The target is PTS sugar transporter subunit IIA from Myxococcia.

Target sequence: MRFSDLLTPARISTTLRVSSKDEALEALGHLLIQDSELSEASTVIQVLRDRESLASTGVGDEVAIPHGRLPNLTQIIAAIAIAPDGVDFDSIDRRPVRIFVAVLAPDRAPGDHLRVLARVSRLLRDARVRAELIAATSPDQVLSILLAEEAQLR

Starting minibinder: DDDDEIESFEDFEEMMDRIYRQFEREYSKADFSNPDDLEDFFYQFERMILDLFREYLKRRRRR

Co-folded model of the target and the binder:
């Protein structure tokens, strides 16, 4: 399974600008419902908030991976938001986050959810990839970067 | 343990593969009669993956 298959251009933003962690989660919820089976951003936003309250998903080096599970979702969906100015997201290294990878998964596939989180981690481990994503100015450019990197992974 | 330190991307990939294989083994044997036990089980492995990624990034940044 490729992570890029979980995205559409409608769920990618390169122009995220928000003032707070909670506003970032709200924006990601609105992004996640685009081109998806979901119609209510409020439910998605609350799922992301609930998971985030357990421990920050800001893993360092300007990356966060907000995520959650929804009982009525039938397929894993993802969104990417690039915040060129950074967002204070309570990241472990206290740096702002510029790359948000949001993932929603069904309750019935916990193994696939973990597989996606691991795949995102592998894609974003390389500083060159992170720099290219931060510099991206369109959804198509983001997709091209991810497709190229994913072609090199197992 | 010192063996848990991430020294290369190959170590990172191998450690990720080990986490996933451990998940598969334990999930296939588990009895999740209580749905809270499934959530705790999943959260444990989610944390292992994100902590490994977090440590890899931290190590590269200090170098």

All structures and outcomes here were computed by comparing predicted complexes, and none was measured.

## Mutant 1: E13A+E39D

E13A+E39D was expected to be a weaker binder than the starting design. The binder's Glu13, in helix 1, had formed a salt bridge with the target's Arg122, and Glu39, in helix 2, one with the target's Arg69. Alanine cannot supply that charge, and aspartate has less reach. The mutant could not be placed reliably, leaving each mutation's share unclear.

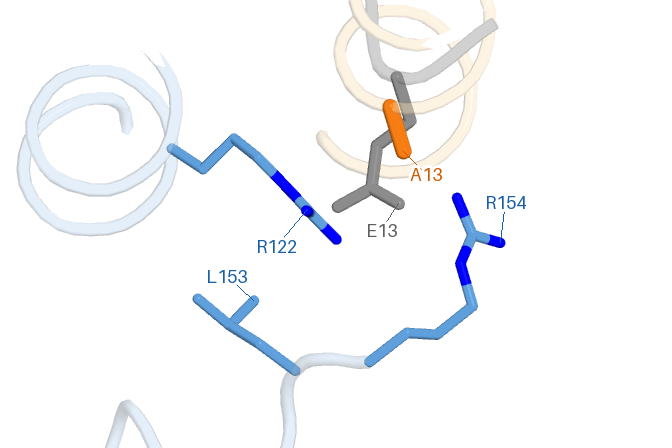
E13A overlaid on the earlier pose near Arg122, with the old side chain gray, the new one orange and target residues blue. Here and below, any dashes link polar atoms that lie close in one sampled model; some don't hold up in repeat predictions, and the text doesn't count them.

## Mutant 2: F9K+E39D

The calculation favored F9K+E39D, which became the running best. Like the phenylalanine it replaced, Lys9 lay against the target's Arg125, but it added a salt bridge to neighboring Asp126, perhaps outweighing the like charge. Asp39 kept the bridge to the target's Arg69 without Glu39's close approach to acidic Asp107. The binder's Phe12 and Glu13 also gained contacts with Arg125. Either mutation could have helped, and in hindsight E13A looked the likelier problem in mutant 1.

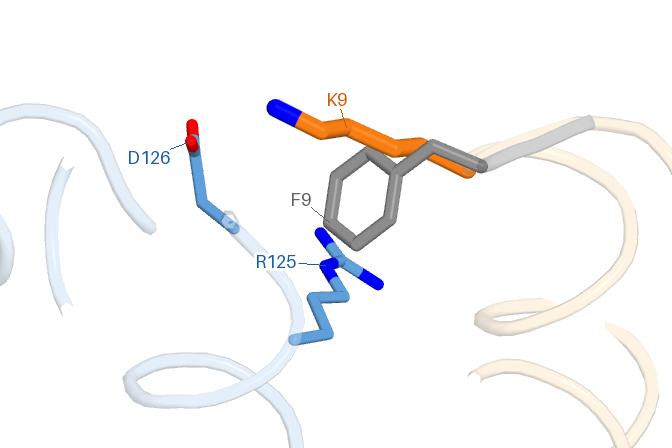
F9K beside the target's Arg125 and Asp126.

## Mutant 3: K9R+D39S+E46K

K9R+D39S+E46K was strongly disfavored, and no dependable complex emerged. Arg9 kept its positive charge, but Ser39 gave up the charge that paired with the target's Arg69. The binder's Glu46, in helix 2, had made a salt bridge to the target's Arg51 and a hydrogen bond to His67. Lysine there plausibly brought repulsion, though it was not tested alone.

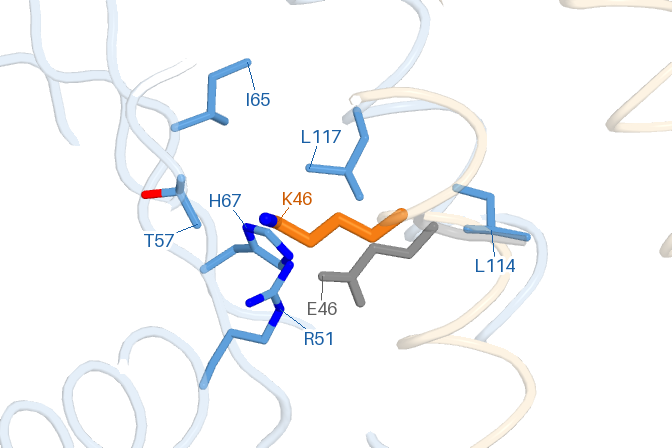
E46K overlaid on the earlier pose near the target's Arg51 and His67.

## Mutant 4: F12W+D17Q+L38W

F12W+D17Q+L38W was expected to be a much weaker binder. The binder's Phe12 had rested against the target's Ser121, Arg122 and Arg125, while Asp17 and Leu38 only grazed the target. The bulky tryptophans may have been hard to accommodate, but the mutant's position was too uncertain to tell.

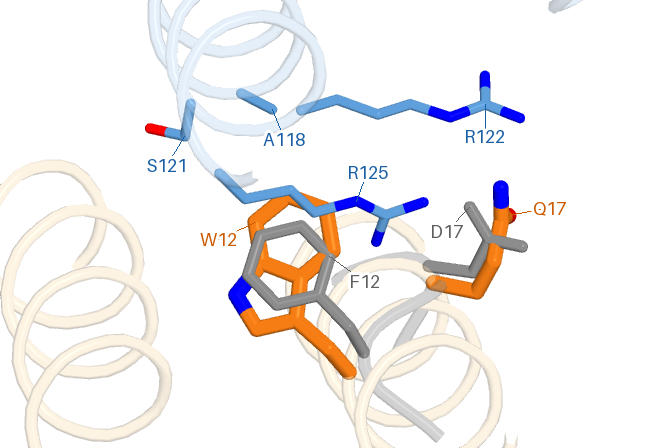
F12W and D17Q near the target's Ser121, Arg122 and Arg125.

## Mutant 5: Y27R

Y27R left the prediction essentially unchanged and was not kept. The binder's Tyr27, in helix 1, had leaned on the target's Pro110, which arginine only brushed. That ring contact apparently contributed little.

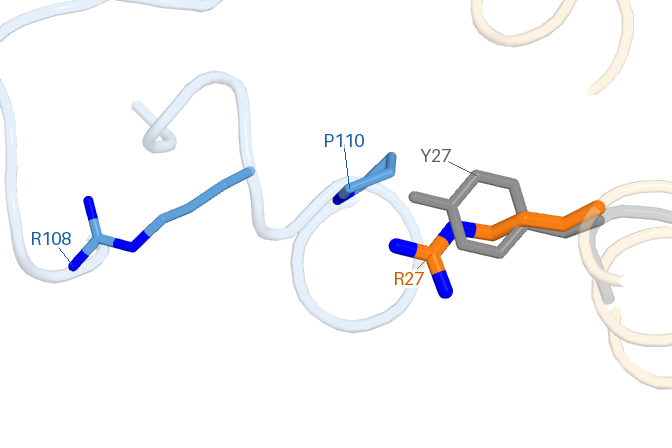
Y27R near the target's Arg108 and Pro110.

## Mutant 6: E13Q+Y43I+F53I

The calculation went heavily against E13Q+Y43I+F53I. Glutamine removed the charge behind Glu13's salt bridges to the target's Arg122 and Arg125. In helix 2, Tyr43 had touched the target's Arg51 and Leu54, and Phe53 had nestled among Val59, Ile65, Ser121, Leu124 and Arg125. Shorter, branched isoleucines might fill those spaces poorly, but without a trustworthy model no single cause stood out.

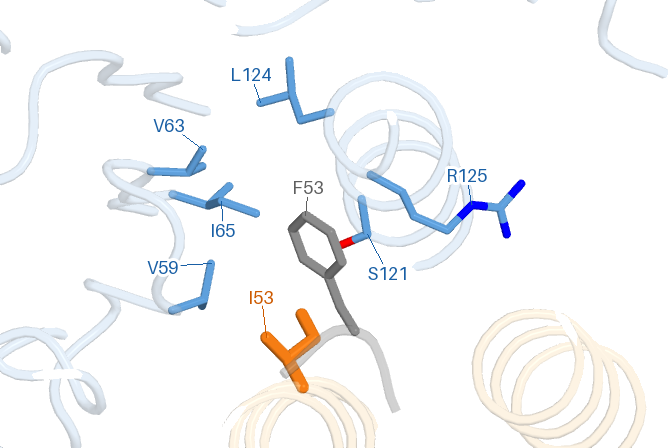
F53I among the target's Val59, Ile65, Leu124 and Arg125.

## Mutant 7: F12Q

F12Q was neither favored nor disfavored, so the running best stayed. Glutamine traded the ring's packing for hydrogen bonds to the target's Ser121 and Arg125, while the binder's Ile49 lost touch with the target's Leu114. This polar patch seemed to accept either kind of contact.

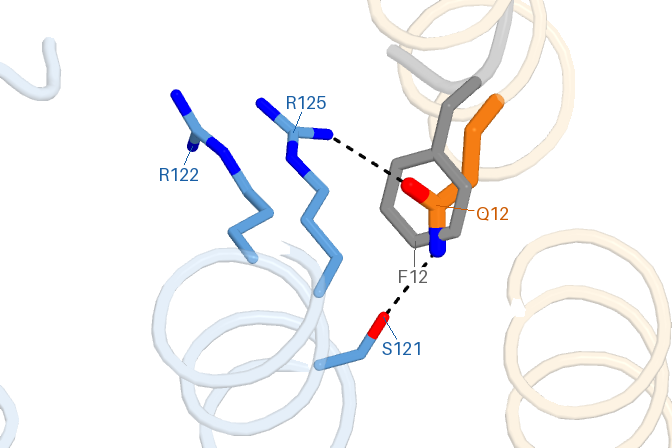
F12Q beside the target's Ser121, Arg122 and Arg125.

## Mutant 8: E46M

E46M was expected to be a far weaker binder and had no reliable placement. Methionine could in principle preserve Glu46's contact with the target's Leu117, but not its salt bridge to Arg51 or its hydrogen bond to His67. This single mutation suggested that the carboxylate was what mattered.

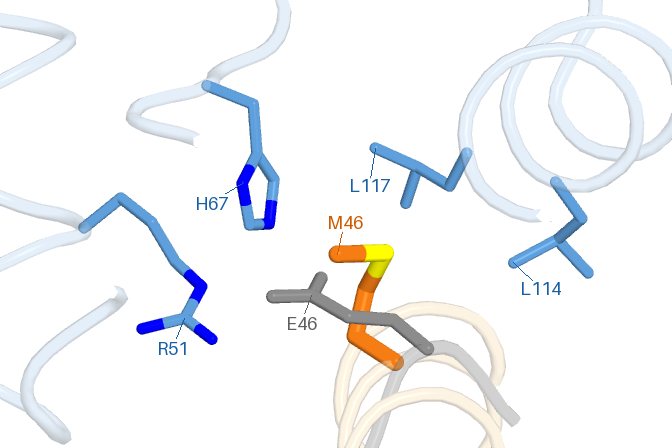
E46M overlaid on the earlier pose near the target's Arg51, His67 and Leu117.

## Mutant 9: F53Y

F53Y was sharply disfavored. The binder's Phe53 had occupied a largely nonpolar pocket lined by the target's Val59, Ile65 and Leu124. Tyrosine adds only a hydroxyl, yet the binding arrangement became uncertain. The pocket probably lacked room or a hydrogen-bonding partner for it.

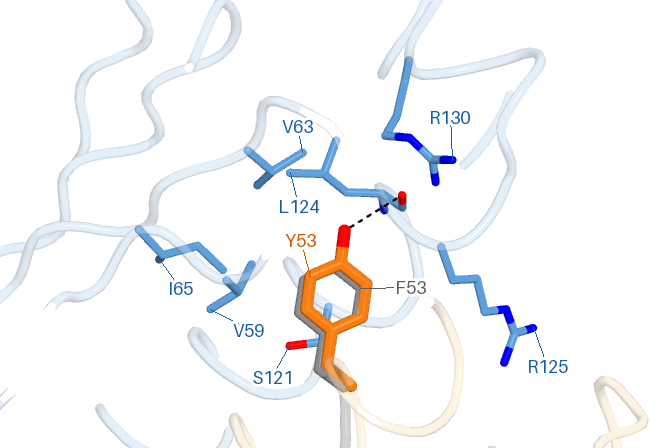
F53Y among the target's Val59, Val63, Ile65 and Leu124.

## Mutant 10: Y20D+L57K

Y20D+L57K was expected to be a weaker binder. Tyr20, in helix 1, had covered the target's Gly111 and hydrogen-bonded to Arg115, while Leu57, in helix 2, had touched the target's Asp61. Both new charges looked complementary, but no convincing complex resulted. Lost packing may have cost more than the charges offered.

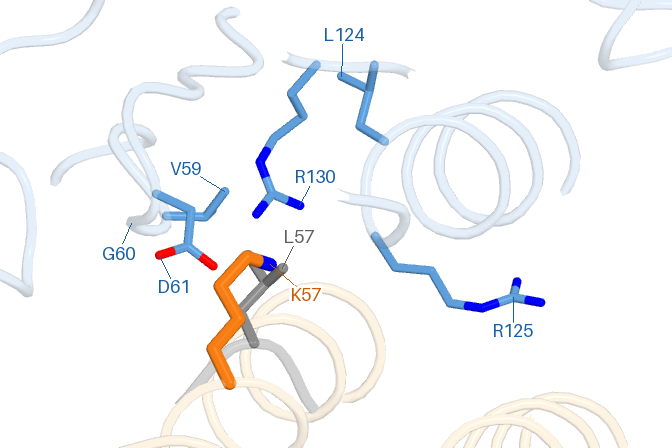
L57K near the target's Asp61, Arg125 and Arg130.

## Mutant 11: E46P

The calculation strongly disfavored E46P and could not settle on a position for it. Proline removed the carboxylate that had engaged the target's Arg51 and His67, as methionine had, and may also have distorted helix 2.

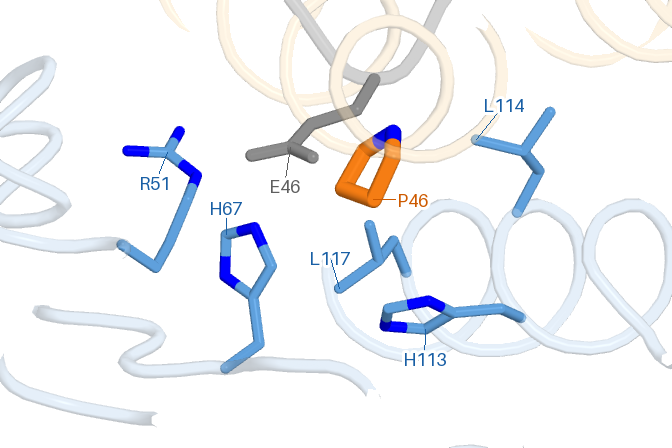
E46P overlaid on the earlier pose near the target's Arg51, His67 and Leu117.

## Mutant 12: F12H+E13W

F12H+E13W was expected to be a much weaker binder, and its placement was unreliable. Tryptophan put a large neutral ring where Glu13 had paired with the target's Arg122 and Arg125. Since binder position 12 had tolerated polar glutamine, the lost acid was the likelier culprit, though histidine was not cleared.

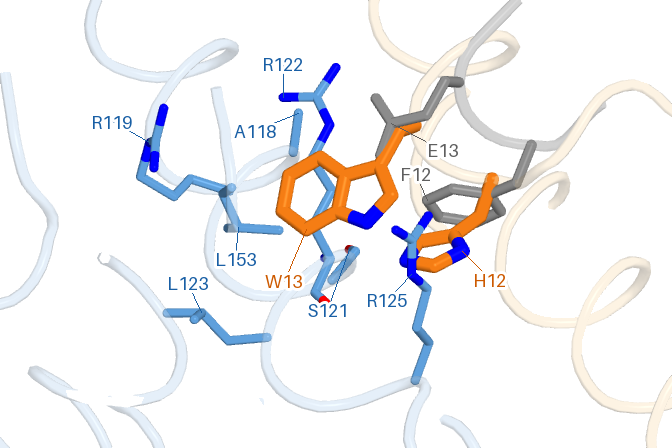
E13W and F12H overlaid on the earlier pose near the target's Ser121, Arg122 and Arg125.

## Mutant 13: E24R+E46F

E24R+E46F was heavily disfavored. The binder's Glu24 and Glu46 had formed salt bridges with the target's Arg115 and Arg51, respectively, and neither replacement could do so. No dependable contacts could be read from the model. Losing Glu46 had been damaging by itself, so this said little about position 24.

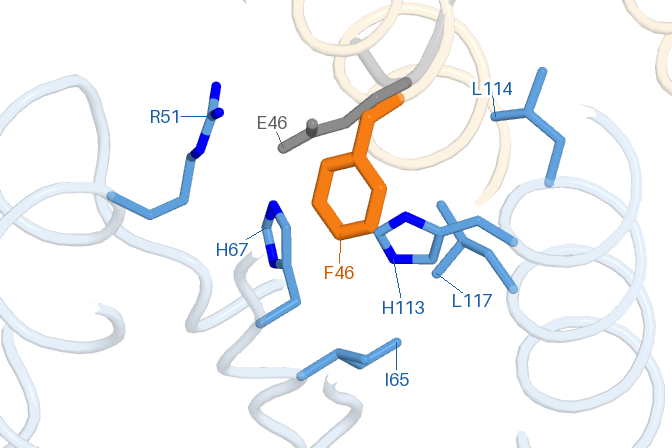
E46F near the target's Arg51, His67 and Leu117.

## Mutant 14: F42N

F42N was expected to be a stronger binder and became the running best. Phe42, in helix 2, had touched the target's Arg69, Pro110, His113 and Leu114, whereas asparagine touched only Arg69. One turn along, the binder's Glu46 gave up its hydrogen bond to His67 but gained a salt bridge to Arg69, a hydrogen bond to His113 and contact with Leu114. Removing the ring seemingly let this acid find better partners.

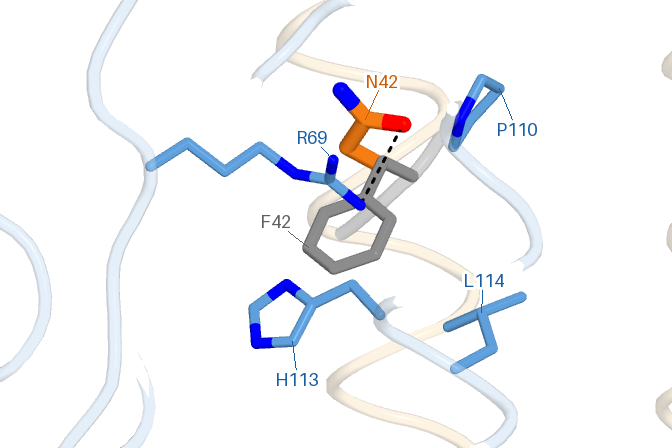
F42N near the target's Arg69, Pro110, His113 and Leu114.

## Mutant 15: F12Y+R47K

The calculation disfavored F12Y+R47K. Tyr12 stayed against the target's Arg125 and hydrogen-bonded to Ser121. Arg47, in helix 2, had only skimmed the target's Ala55, and lysine made no lasting contact. The binder's Arg61 also lost contact with the target's Asp93. These small shifts did not clearly explain the result.

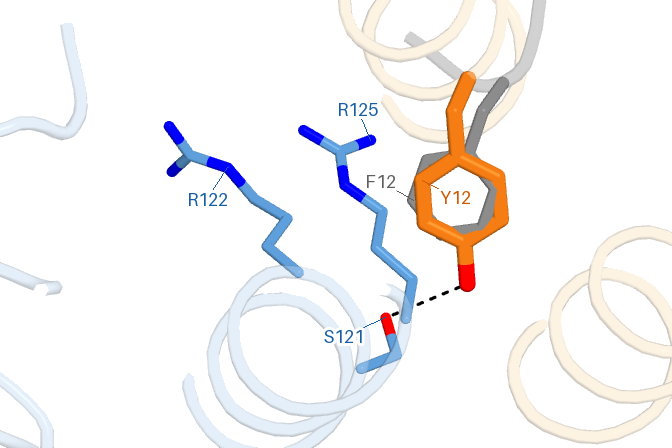
F12Y beside the target's Ser121, Arg122 and Arg125.

## Mutant 16: L50S

L50S was expected to be a far weaker binder. Leu50, in helix 2, had sat against the target's Thr57 and His67, while serine merely grazed Val59. The binder's Glu46 regained its hydrogen bond to His67 but lost Arg69 and Leu114, and the binder's Arg54 lost the target's Val59. Leucine's bulk probably supported the arrangement that had come with F42N.

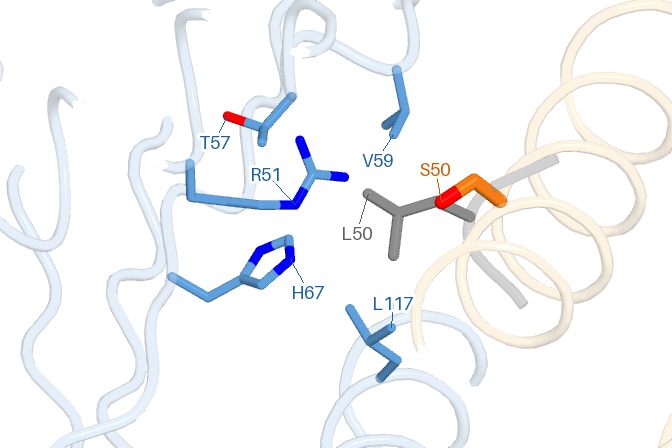
L50S near the target's Thr57, Val59 and His67.

## Mutant 17: E13D+L57F

E13D+L57F was disfavored by the calculation. Asp13 preserved the salt bridges to the target's Arg122 and Arg125. Phe57 kept leucine's contacts with the target's Val59 and Asp61 and also reached Gly60, Arg125 and Arg130. The broader contact did not explain the decline, although the ring may have crowded that loop.

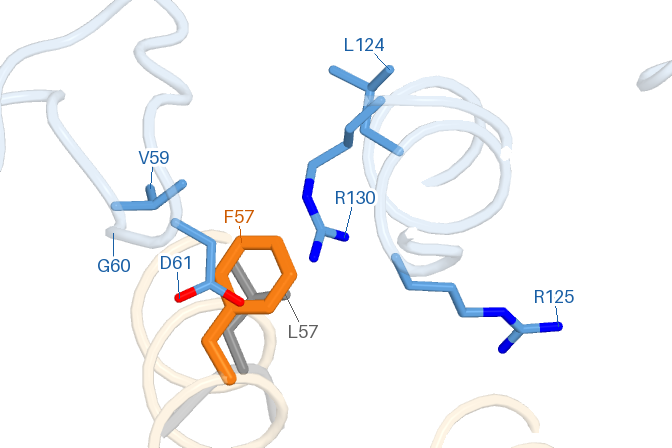
L57F near the target's Val59, Gly60, Asp61, Arg125 and Arg130.

## Mutant 18: E13D+Y27F+R47E

E13D+Y27F+R47E was expected to be a stronger binder and took over as the running best. Asp13 again paired with the target's Arg122 and Arg125, and Phe27 still met Pro110. Glu47 made a new salt bridge to the target's Arg51, a plausible source of the gain, though no mutant isolated it. The binder's Lys9 also gained a backbone hydrogen bond with Arg125, while Ile49 and Leu50 lost contact with the target's Leu114 and His67, respectively. In hindsight, L57F was the likelier liability in mutant 17.

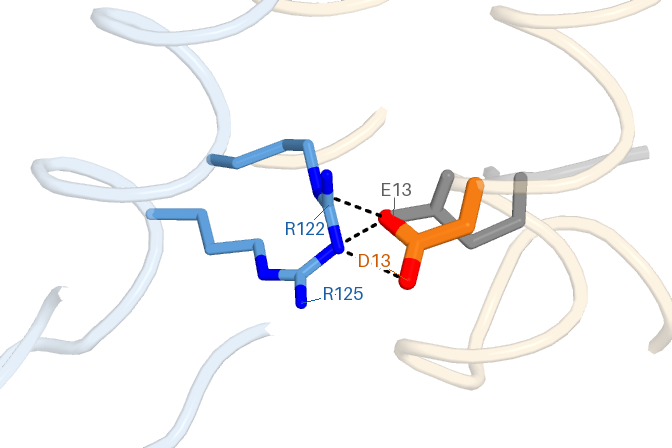
E13D beside the target's Arg122 and Arg125.

## The resulting design

Mutant 18 was the best overall, carrying F9K+E13D+Y27F+E39D+F42N+R47E. Its interface was modelled with confidence, and it was expected to be a much stronger binder than the starting design.

Final sequence: DDDDEIESKEDFDEMMDRIYRQFEREFSKADFSNPDDLDDFNYQFEEMILDLFREYLKRRRRR

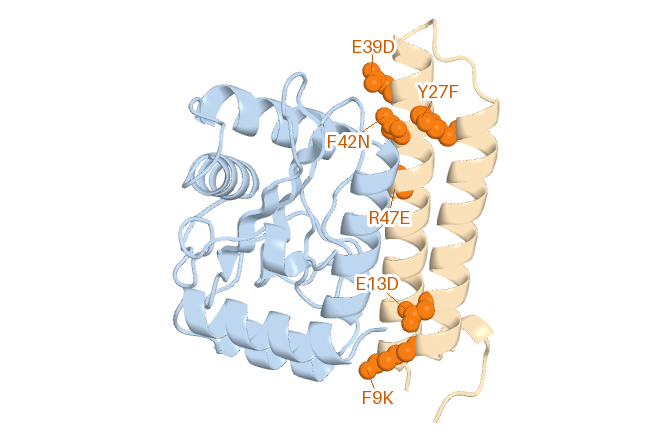
The whole final complex, with the target pale blue, the binder pale orange and side chains that differ from the start as orange spheres.

## What the predictions favored

The predictions favored acids facing this target's arginines. Glu46, paired with the target's Arg69 and His113, had the clearest support, since every replacement fared badly. Combined mutations also pointed to an acid at binder position 13 for Arg122 and Arg125, Glu47 for Arg51, and Lys9 for the target's Asp126.

They also favored well-fitted nonpolar side chains on helix 2: Phe53 in the pocket formed by the target's Val59, Ile65 and Leu124, with Leu50 nearby. Binder position 42 did better with small, polar asparagine than with phenylalanine, while positions 12 and 27 each tolerated a polar replacement.

The changes to avoid, by these calculations, were removing the acid at 46 and probably at 13, adding a hydroxyl at 53, and shrinking 50 to serine. Extra contacts, as with Phe57, did not by themselves signal a better design.